A proline set within a helix lies at the heart of this site, among alanines, leucines and other nonpolar residues, with charged side chains around the margins. The target is a COQ9 C-terminal domain-containing protein from Caenispirillum, possibly a single domain of it, and the binder is a helical minibinder of 64 residues. Every structure and outcome here is a computational prediction, not a laboratory measurement.

Target sequence: MDLIASRDAVVQRALFHVPFDGWSMKTLRHACDDEDLGPGAAERLFPGGVAEAITHFADLADRMMIEDMAADDLTGLHTPARIKRAIQLRLTRWAGDREAIRRAVATLSLPQYAGQSIRSTAKTVDAIWKAAGDQSADFSWYTKRLTLAPIYTATLLYWFEDTSEDFEDTWDFLDRQFRAVGVIPNVERRLKNAFGKLPDPRKLMPRPPKFGGQGSPFRR

Starting binder: FKFLFFFLQVFLQSPDLTSHQGAEILMEVFGELLEEAIETGDPEILSDPESVRRRFNKVKRRRQ

In silico complex, binder last:
Amino acid sequence: MDLIASRDAVVQRALFHVPFDGWSMKTLRHACDDEDLGPGAAERLFPGGVAEAITHFADLADRMMIEDMAADDLTGLHTPARIKRAIQLRLTRWAGDREAIRRAVATLSLPQYAGQSIRSTAKTVDAIWKAAGDQSADFSWYTKRLTLAPIYTATLLYWFEDTSEDFEDTWDFLDRQFRAVGVIPNVERRLKNAFGKLPDPRKLMPRPPKFGGQGSPFRR
Amino acid sequence: FKFLFFFLQVFLQSPDLTSHQGAEILMEVFGELLEEAIETGDPEILSDPESVRRRFNKVKRRRQ
């Protein structure tokens, strides 16, 4: 417990330093010094270096989003509105840290971090679906991941430079993407027809496989 | 989700694009590659870095 709490505290402190020093071990050491941790603490808390710290921050943000959704009144909200609310809560909480998050995305886009980047994105998409109350673990898993992941990523990019009040332009962008990819039964059928003969999904994924959920919104 | 990883690599190498433009291009590239994968029955198109780069450049040029 102290380990997770210490990692949580250090990555949040690091967000303050990232605009000045980037995501670096220097930043992590500064954050550990700010938390009064002893020498070598950054290397002990994050033996995988900067990429481990960034993915831990993503995990923390996922946890906080789930907690925020659990405290929210979702009565009467359909699944798209619940997904929108989860994304709003996730991004709004970190509104003061957009530059640090932009740099985190850039860092994890380096080729050596492909595995961590892909896995972290998958975990966040799963967390959004869980926060929205979707407990499906059936064949729609591919569709849910396939459609939400690009929508979330595009919304995150749009959000980085949004200067509108309360990020209303970002929420309008998100609404447009939901409409563009909208769930149409023929689209889901077309995906099943096109990809239903594919090899075992585990051949397409590094590890470990998850049983899928689906709900395929695609534009025409 | 290799498509997103490859997309971000290409997008971040385009300093002339804003994050808003990147978001719009992402959804357009994704939609076109997905439709192509469905029509050809080849899902590997979404996991091919050259397919992502070529479509990115096509969409970027069309929007300019």

Each variant is made from the working design, the best so far, and compared with it. All mutations are in the binder, and residues numbered above 100 belong to the target.

## Variant 1: Ala23 to Val

Mutating Ala23 to Val, in the binder's second helix, sharply lowers predicted affinity. The alanine nestles among the target's Ala154, Leu157, Tyr158 and Phe173, whereas the valine variant yields no reliable binding arrangement. There is probably too little room for a branched side chain, though no new contacts can be inspected to confirm this. Ala23 stays.

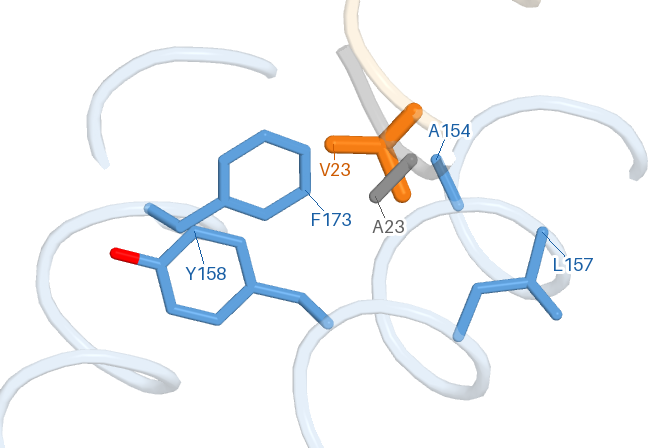
Ala23 to Val beside Ala154, Leu157, Tyr158 and Phe173, with the old side chain gray, the new one orange and target residues blue. The close-ups each come from a single predicted structure, whose polar contacts are dashed; a bond that most other predictions lack is treated as absent in the text.

## Variant 2: Ser19 to Phe

Ser19 to Phe, near the start of the second helix, is predicted to improve binding. The serine hydrogen-bonds to Arg102 and Glu161. Phenylalanine gives up those side-chain bonds but keeps the backbone bond to Glu161, and rests against Arg102, Leu157, Phe160 and Glu161. Covering this partly nonpolar patch seems worth more than polar bonds that water could also supply. Phe19 joins the working design.

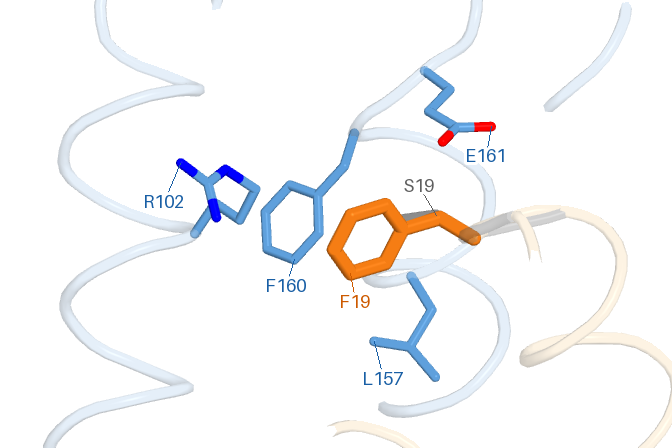
Ser19 to Phe, shown with Arg102, Leu157, Phe160 and Glu161.

## Variant 3: Phe5 to Trp and Leu26 to Ala

Combining Phe5 to Trp in the first helix with Leu26 to Ala in the second makes predicted affinity fall steeply. Tryptophan keeps Ser109 and Ala114 but trades Leu110 and Ser117 for Pro111 and Ile118. Leu26 covers Pro150, Thr153 and Ala154, while alanine only grazes Ala154. A gap in the middle of the interface is a plausible cause, but the two effects cannot be separated. Neither mutation is kept.

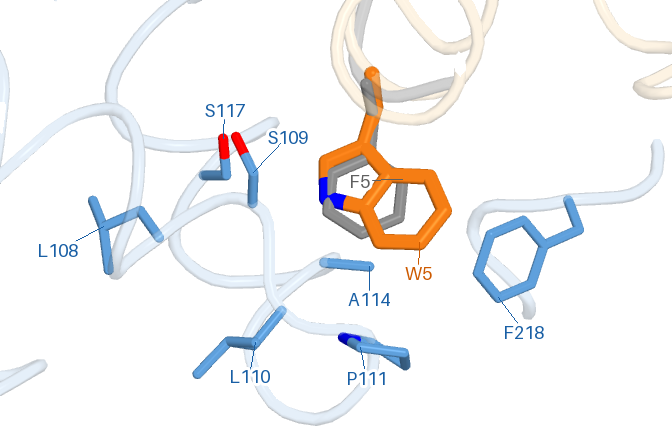
Phe5 to Trp, shown with Ser109, Leu110, Pro111, Ala114 and Ser117.

## Variant 4: Phe1 to Tyr

With Phe1 to Tyr, at the binder's N-terminus, the variant underperforms badly in silico. Both rings touch Ile118, Ala122 and Ala149, but tyrosine meets Thr121 in place of Arg145. Its hydroxyl finds no hydrogen-bond partner on the target, yet so modest a shift in contacts does not explain so large a loss. Phe1 remains.

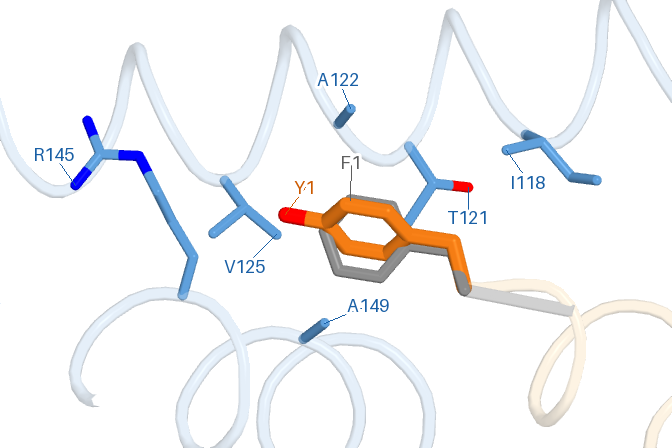
Phe1 to Tyr among Ile118, Thr121, Ala122, Arg145 and Ala149.

## Variant 5: Leu12 to Phe

Leu12 to Phe, in the first helix, leaves predicted affinity about level. Leucine touches Ala106, and the larger ring reaches Val105 as well. Meanwhile the binder's Phe5 gains Pro111 and its Phe11 loses Leu157, so gains and losses may cancel. The working design is unchanged.

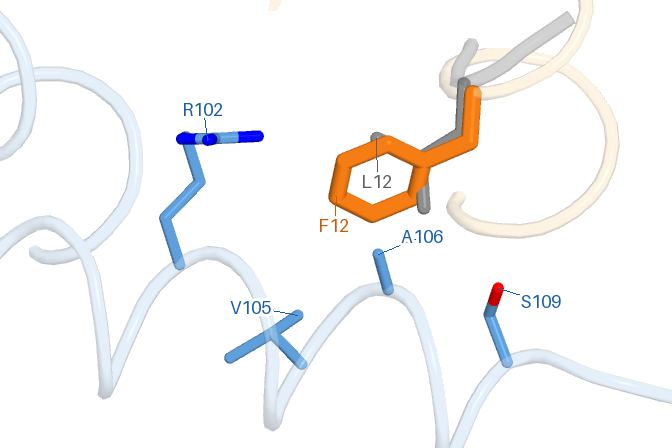
Leu12 to Phe near Arg102, Val105, Ala106 and Ser109.

## Variant 6: Phe5 to His

Changing Phe5 to His makes no appreciable difference in silico. Phenylalanine lies against Ser109, Leu110, Ala114 and Ser117. Histidine stays against Ser109 and Ala114 and hydrogen-bonds to the backbone of Leu108, Ser109 and Leu110. Polar bonds can apparently stand in for nonpolar contact here, but with no net gain the mutation is set aside.

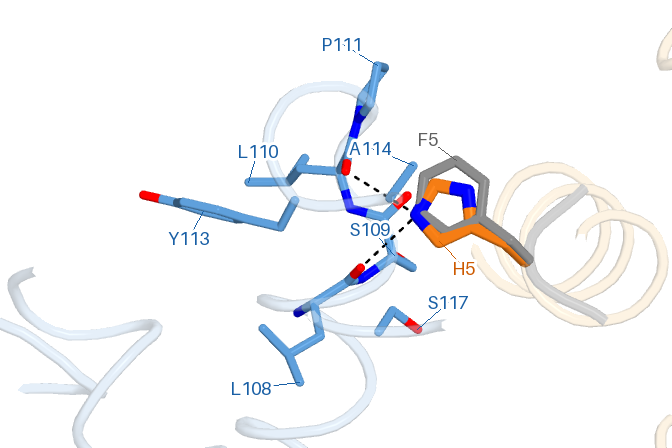
Phe5 to His, shown with Leu108, Ser109, Leu110, Ala114 and Ser117.

## Variant 7: Phe19 to Pro

Phe19 to Pro is predicted to impair binding. Proline still touches Phe160 and Glu161 but does not reach Arg102 or Leu157. It also lacks an amide hydrogen, and the backbone bond to Glu161 disappears. Both losses probably contribute, even though the binder's Ala23 regains contact with Leu157. Phe19 is retained.

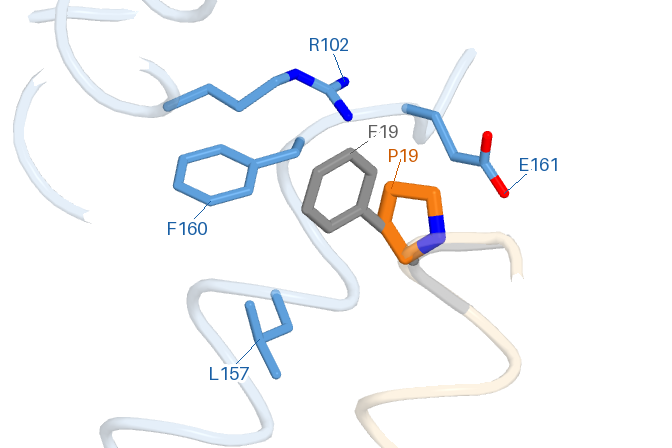
Phe19 to Pro beside Arg102, Leu157, Phe160 and Glu161.

## Variant 8: Leu4 to Phe

Predicted affinity falls when the first helix receives Leu4 to Phe. Both side chains meet Ala149, Pro150 and Thr153, so the extra bulk brings no new partners, and the binder's Phe11 loses Leu157. A rigid ring may fit this surface less comfortably than leucine, although the contacts leave the cause uncertain. Leu4 stays.

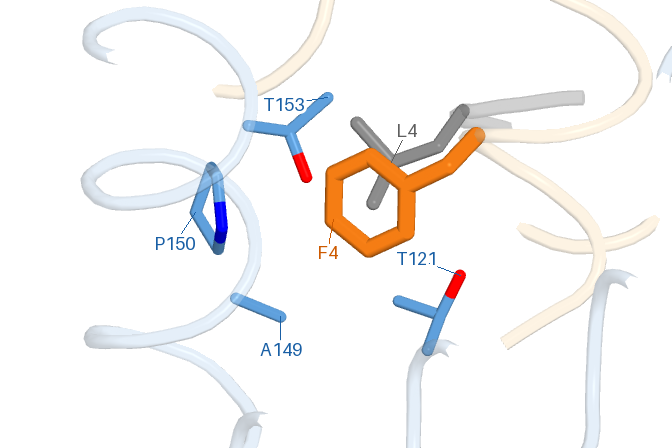
Leu4 to Phe, shown with Thr121, Ala149, Pro150 and Thr153.

## Variant 9: Met27 to Glu

Met27 to Glu, in the second helix, is predicted to impair binding severely. Methionine fits against Pro150, Ile151, Ala154 and Gln177, while glutamate merely brushes Gln177. The binder's Glu24 also loses Phe173. A carboxylate is costly to strip of water and likely makes a poor substitute for a flexible, oily chain in this mostly nonpolar patch. The working design keeps Met27.

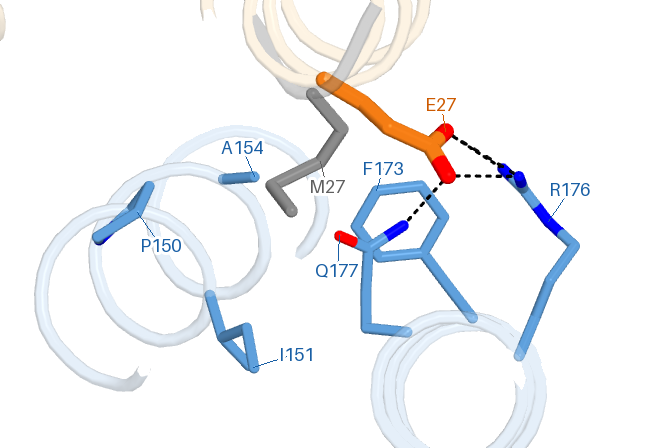
Met27 to Glu near Pro150, Ile151, Ala154 and Gln177.

## Variant 10: Phe5 to Asp and Leu12 to Phe

The variant pairing Phe5 to Asp with Leu12 to Phe outperforms the working design in silico. Aspartate gives up Ser109 and Leu110, stays against Ala114 and hydrogen-bonds to Ser117. Phe12 extends the leucine's contact with Ala106 to Val105 and Ser109, and the binder's Gln9 picks up Pro111.

Leu12 to Phe alone was neutral, so Asp5 makes the difference in this setting. It may depend on its partner, however, since Phe12 now touches the serine that Phe5 has vacated, and aspartate is not tested alone. Both mutations are carried forward.

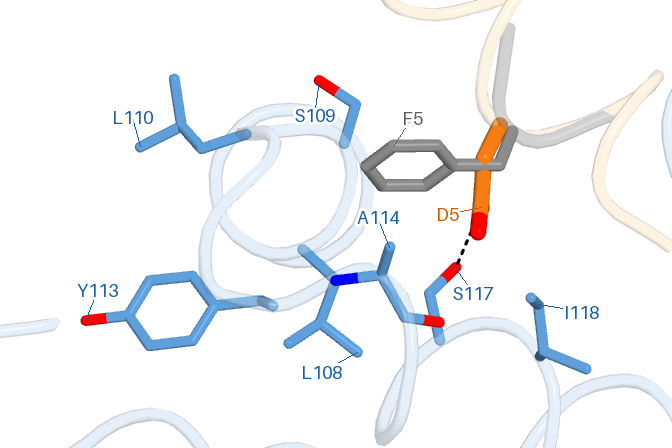
Phe5 to Asp, shown with Ser109, Leu110, Ala114, Ser117 and Ile118.

## Variant 11: Phe1 to Glu and Glu35 to Asp

Together, Phe1 to Glu and Glu35 to Asp leave predicted binding essentially unchanged. Phe1 now rests on Arg145 and Ala149, and glutamate only skims these, along with Ile118 and Leu146. In the second helix, the shorter Asp35 loses the salt bridge that Glu35 makes with Arg190. Neither original interaction appears essential, though opposing effects could be hidden in the pair. Neither mutation is adopted.

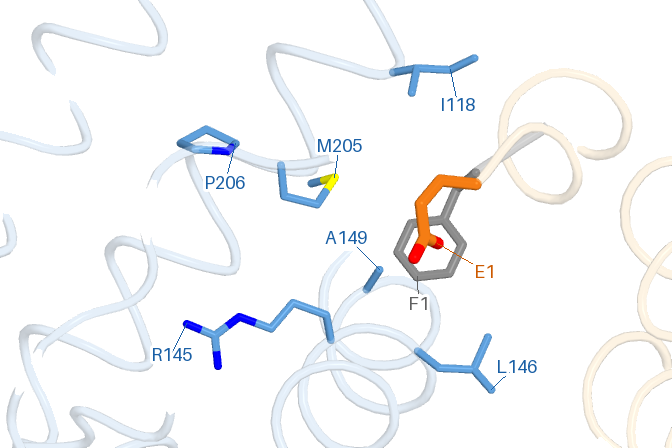
Phe1 to Glu near Ile118, Arg145, Leu146 and Ala149.

## Variant 12: Phe19 to Thr and Phe30 to Leu

Introducing Phe19 to Thr and Phe30 to Leu causes a large fall in predicted affinity. Threonine loses Arg102 but adds hydrogen bonds to Glu161 and the backbone of Leu157. Phe30, in the second helix, spans Leu146 and Pro150, whereas leucine reaches only Pro150. The binder's Met27 also slips off Pro150, and its His20 loses a backbone bond to Glu161. The new polar bonds seem unable to offset these losses, but neither mutation can be singled out. Both phenylalanines stay.

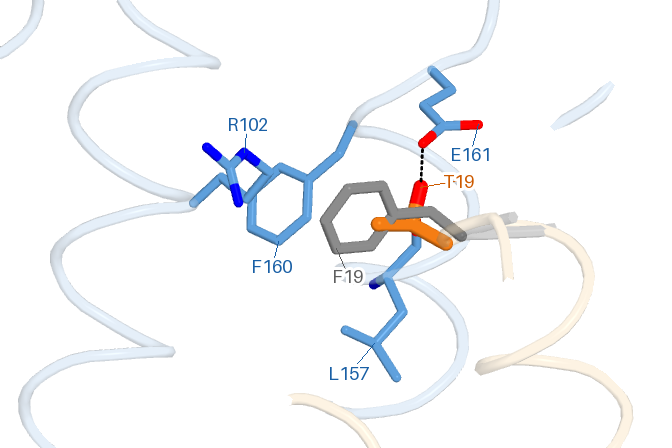
Phe19 to Thr beside Arg102, Leu157, Phe160 and Glu161.

## Variant 13: Glu35 to Gln

Predicted affinity holds steady with Glu35 to Gln. Removing the charge reduces the salt bridge with Arg190 to a faint contact. With no other mutation to mask the effect, this suggests that the bridge contributes little, as is common for ion pairs exposed to water. Glu35 remains.

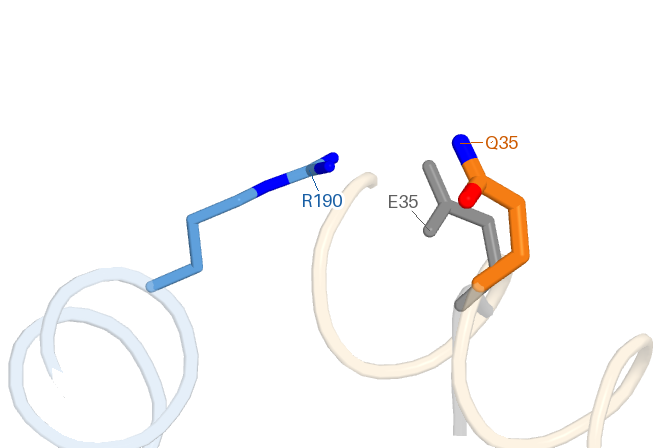
Glu35 to Gln opposite Arg190.

## Variant 14: Asp5 to Glu and Phe30 to His

A variant carrying Asp5 to Glu and Phe30 to His underperforms in silico. The longer glutamate keeps the charge and the contact with Ala114 but misses the hydrogen bond to Ser117. The smaller, more polar histidine keeps Pro150 but lets go of Leu146. Either loss could be responsible, and both mutations are dropped.

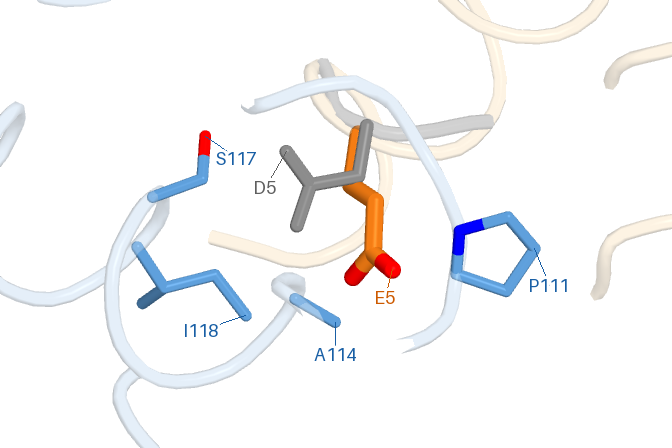
Asp5 to Glu among Pro111, Ala114, Ser117 and Ile118.

## Variant 15: Phe1 to Met

With Phe1 to Met, predicted affinity rises. The contacts move from Arg145 and Ala149 to Leu146 and Pro150, and the binder's Asp5 gains Ile118. Methionine's flexibility may let it settle onto the same nonpolar patch that Phe30 covers. Met1 enters the working design.

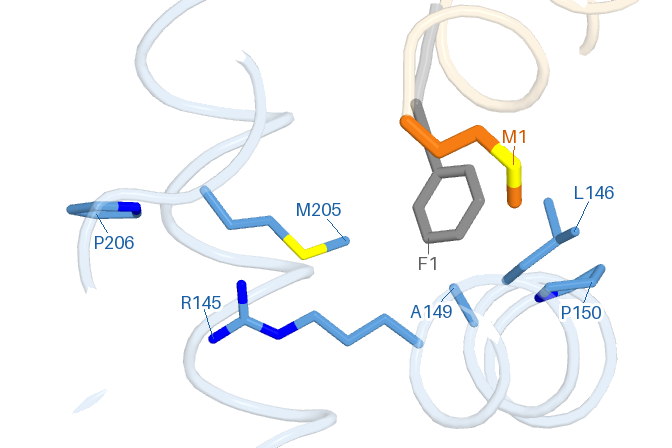
Phe1 to Met, shown with Arg145, Leu146, Ala149 and Pro150.

## What the predictions favor

The best design overall carries Phe1 to Met, Phe5 to Asp, Leu12 to Phe and Ser19 to Phe. It far outperforms the starting binder in silico, and its interface is predicted with confidence.

Final binder: MKFLDFFLQVFFQSPDLTFHQGAEILMEVFGELLEEAIETGDPEILSDPESVRRRFNKVKRRRQ

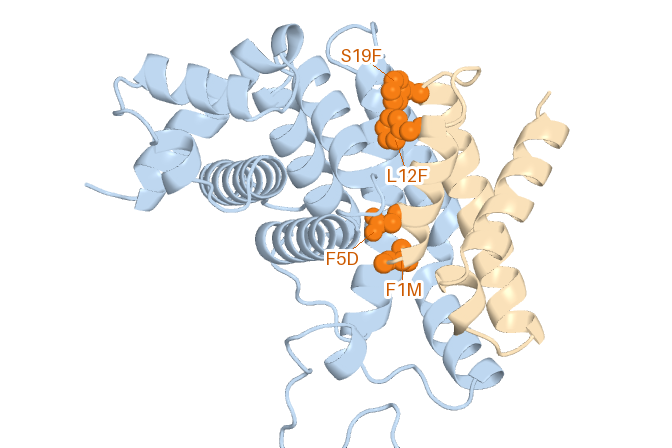
The final complex, with the target pale blue, the binder pale orange and the side chains that differ from the start as orange spheres.

The predictions favor close-fitting nonpolar cover around the target's Pro150, supplied by the binder's Met1, Leu4, Leu26, Met27 and Phe30. The evidence for Leu26 and Phe30 is less direct, since they change only in double mutants. Position 23 is best left as alanine, and position 19 favors a phenylalanine that covers Leu157 and Phe160 while keeping its backbone bond to Glu161. Position 5 accepts polar side chains, doing best as an aspartate bonded to Ser117 in company with Phe12. The charge at position 35 appears dispensable.

The changes to avoid are added bulk at positions 4 and 23, a carboxylate at 27, proline at 19 and tyrosine at 1. Shrinking the side chains at 26 or 30 also looks risky.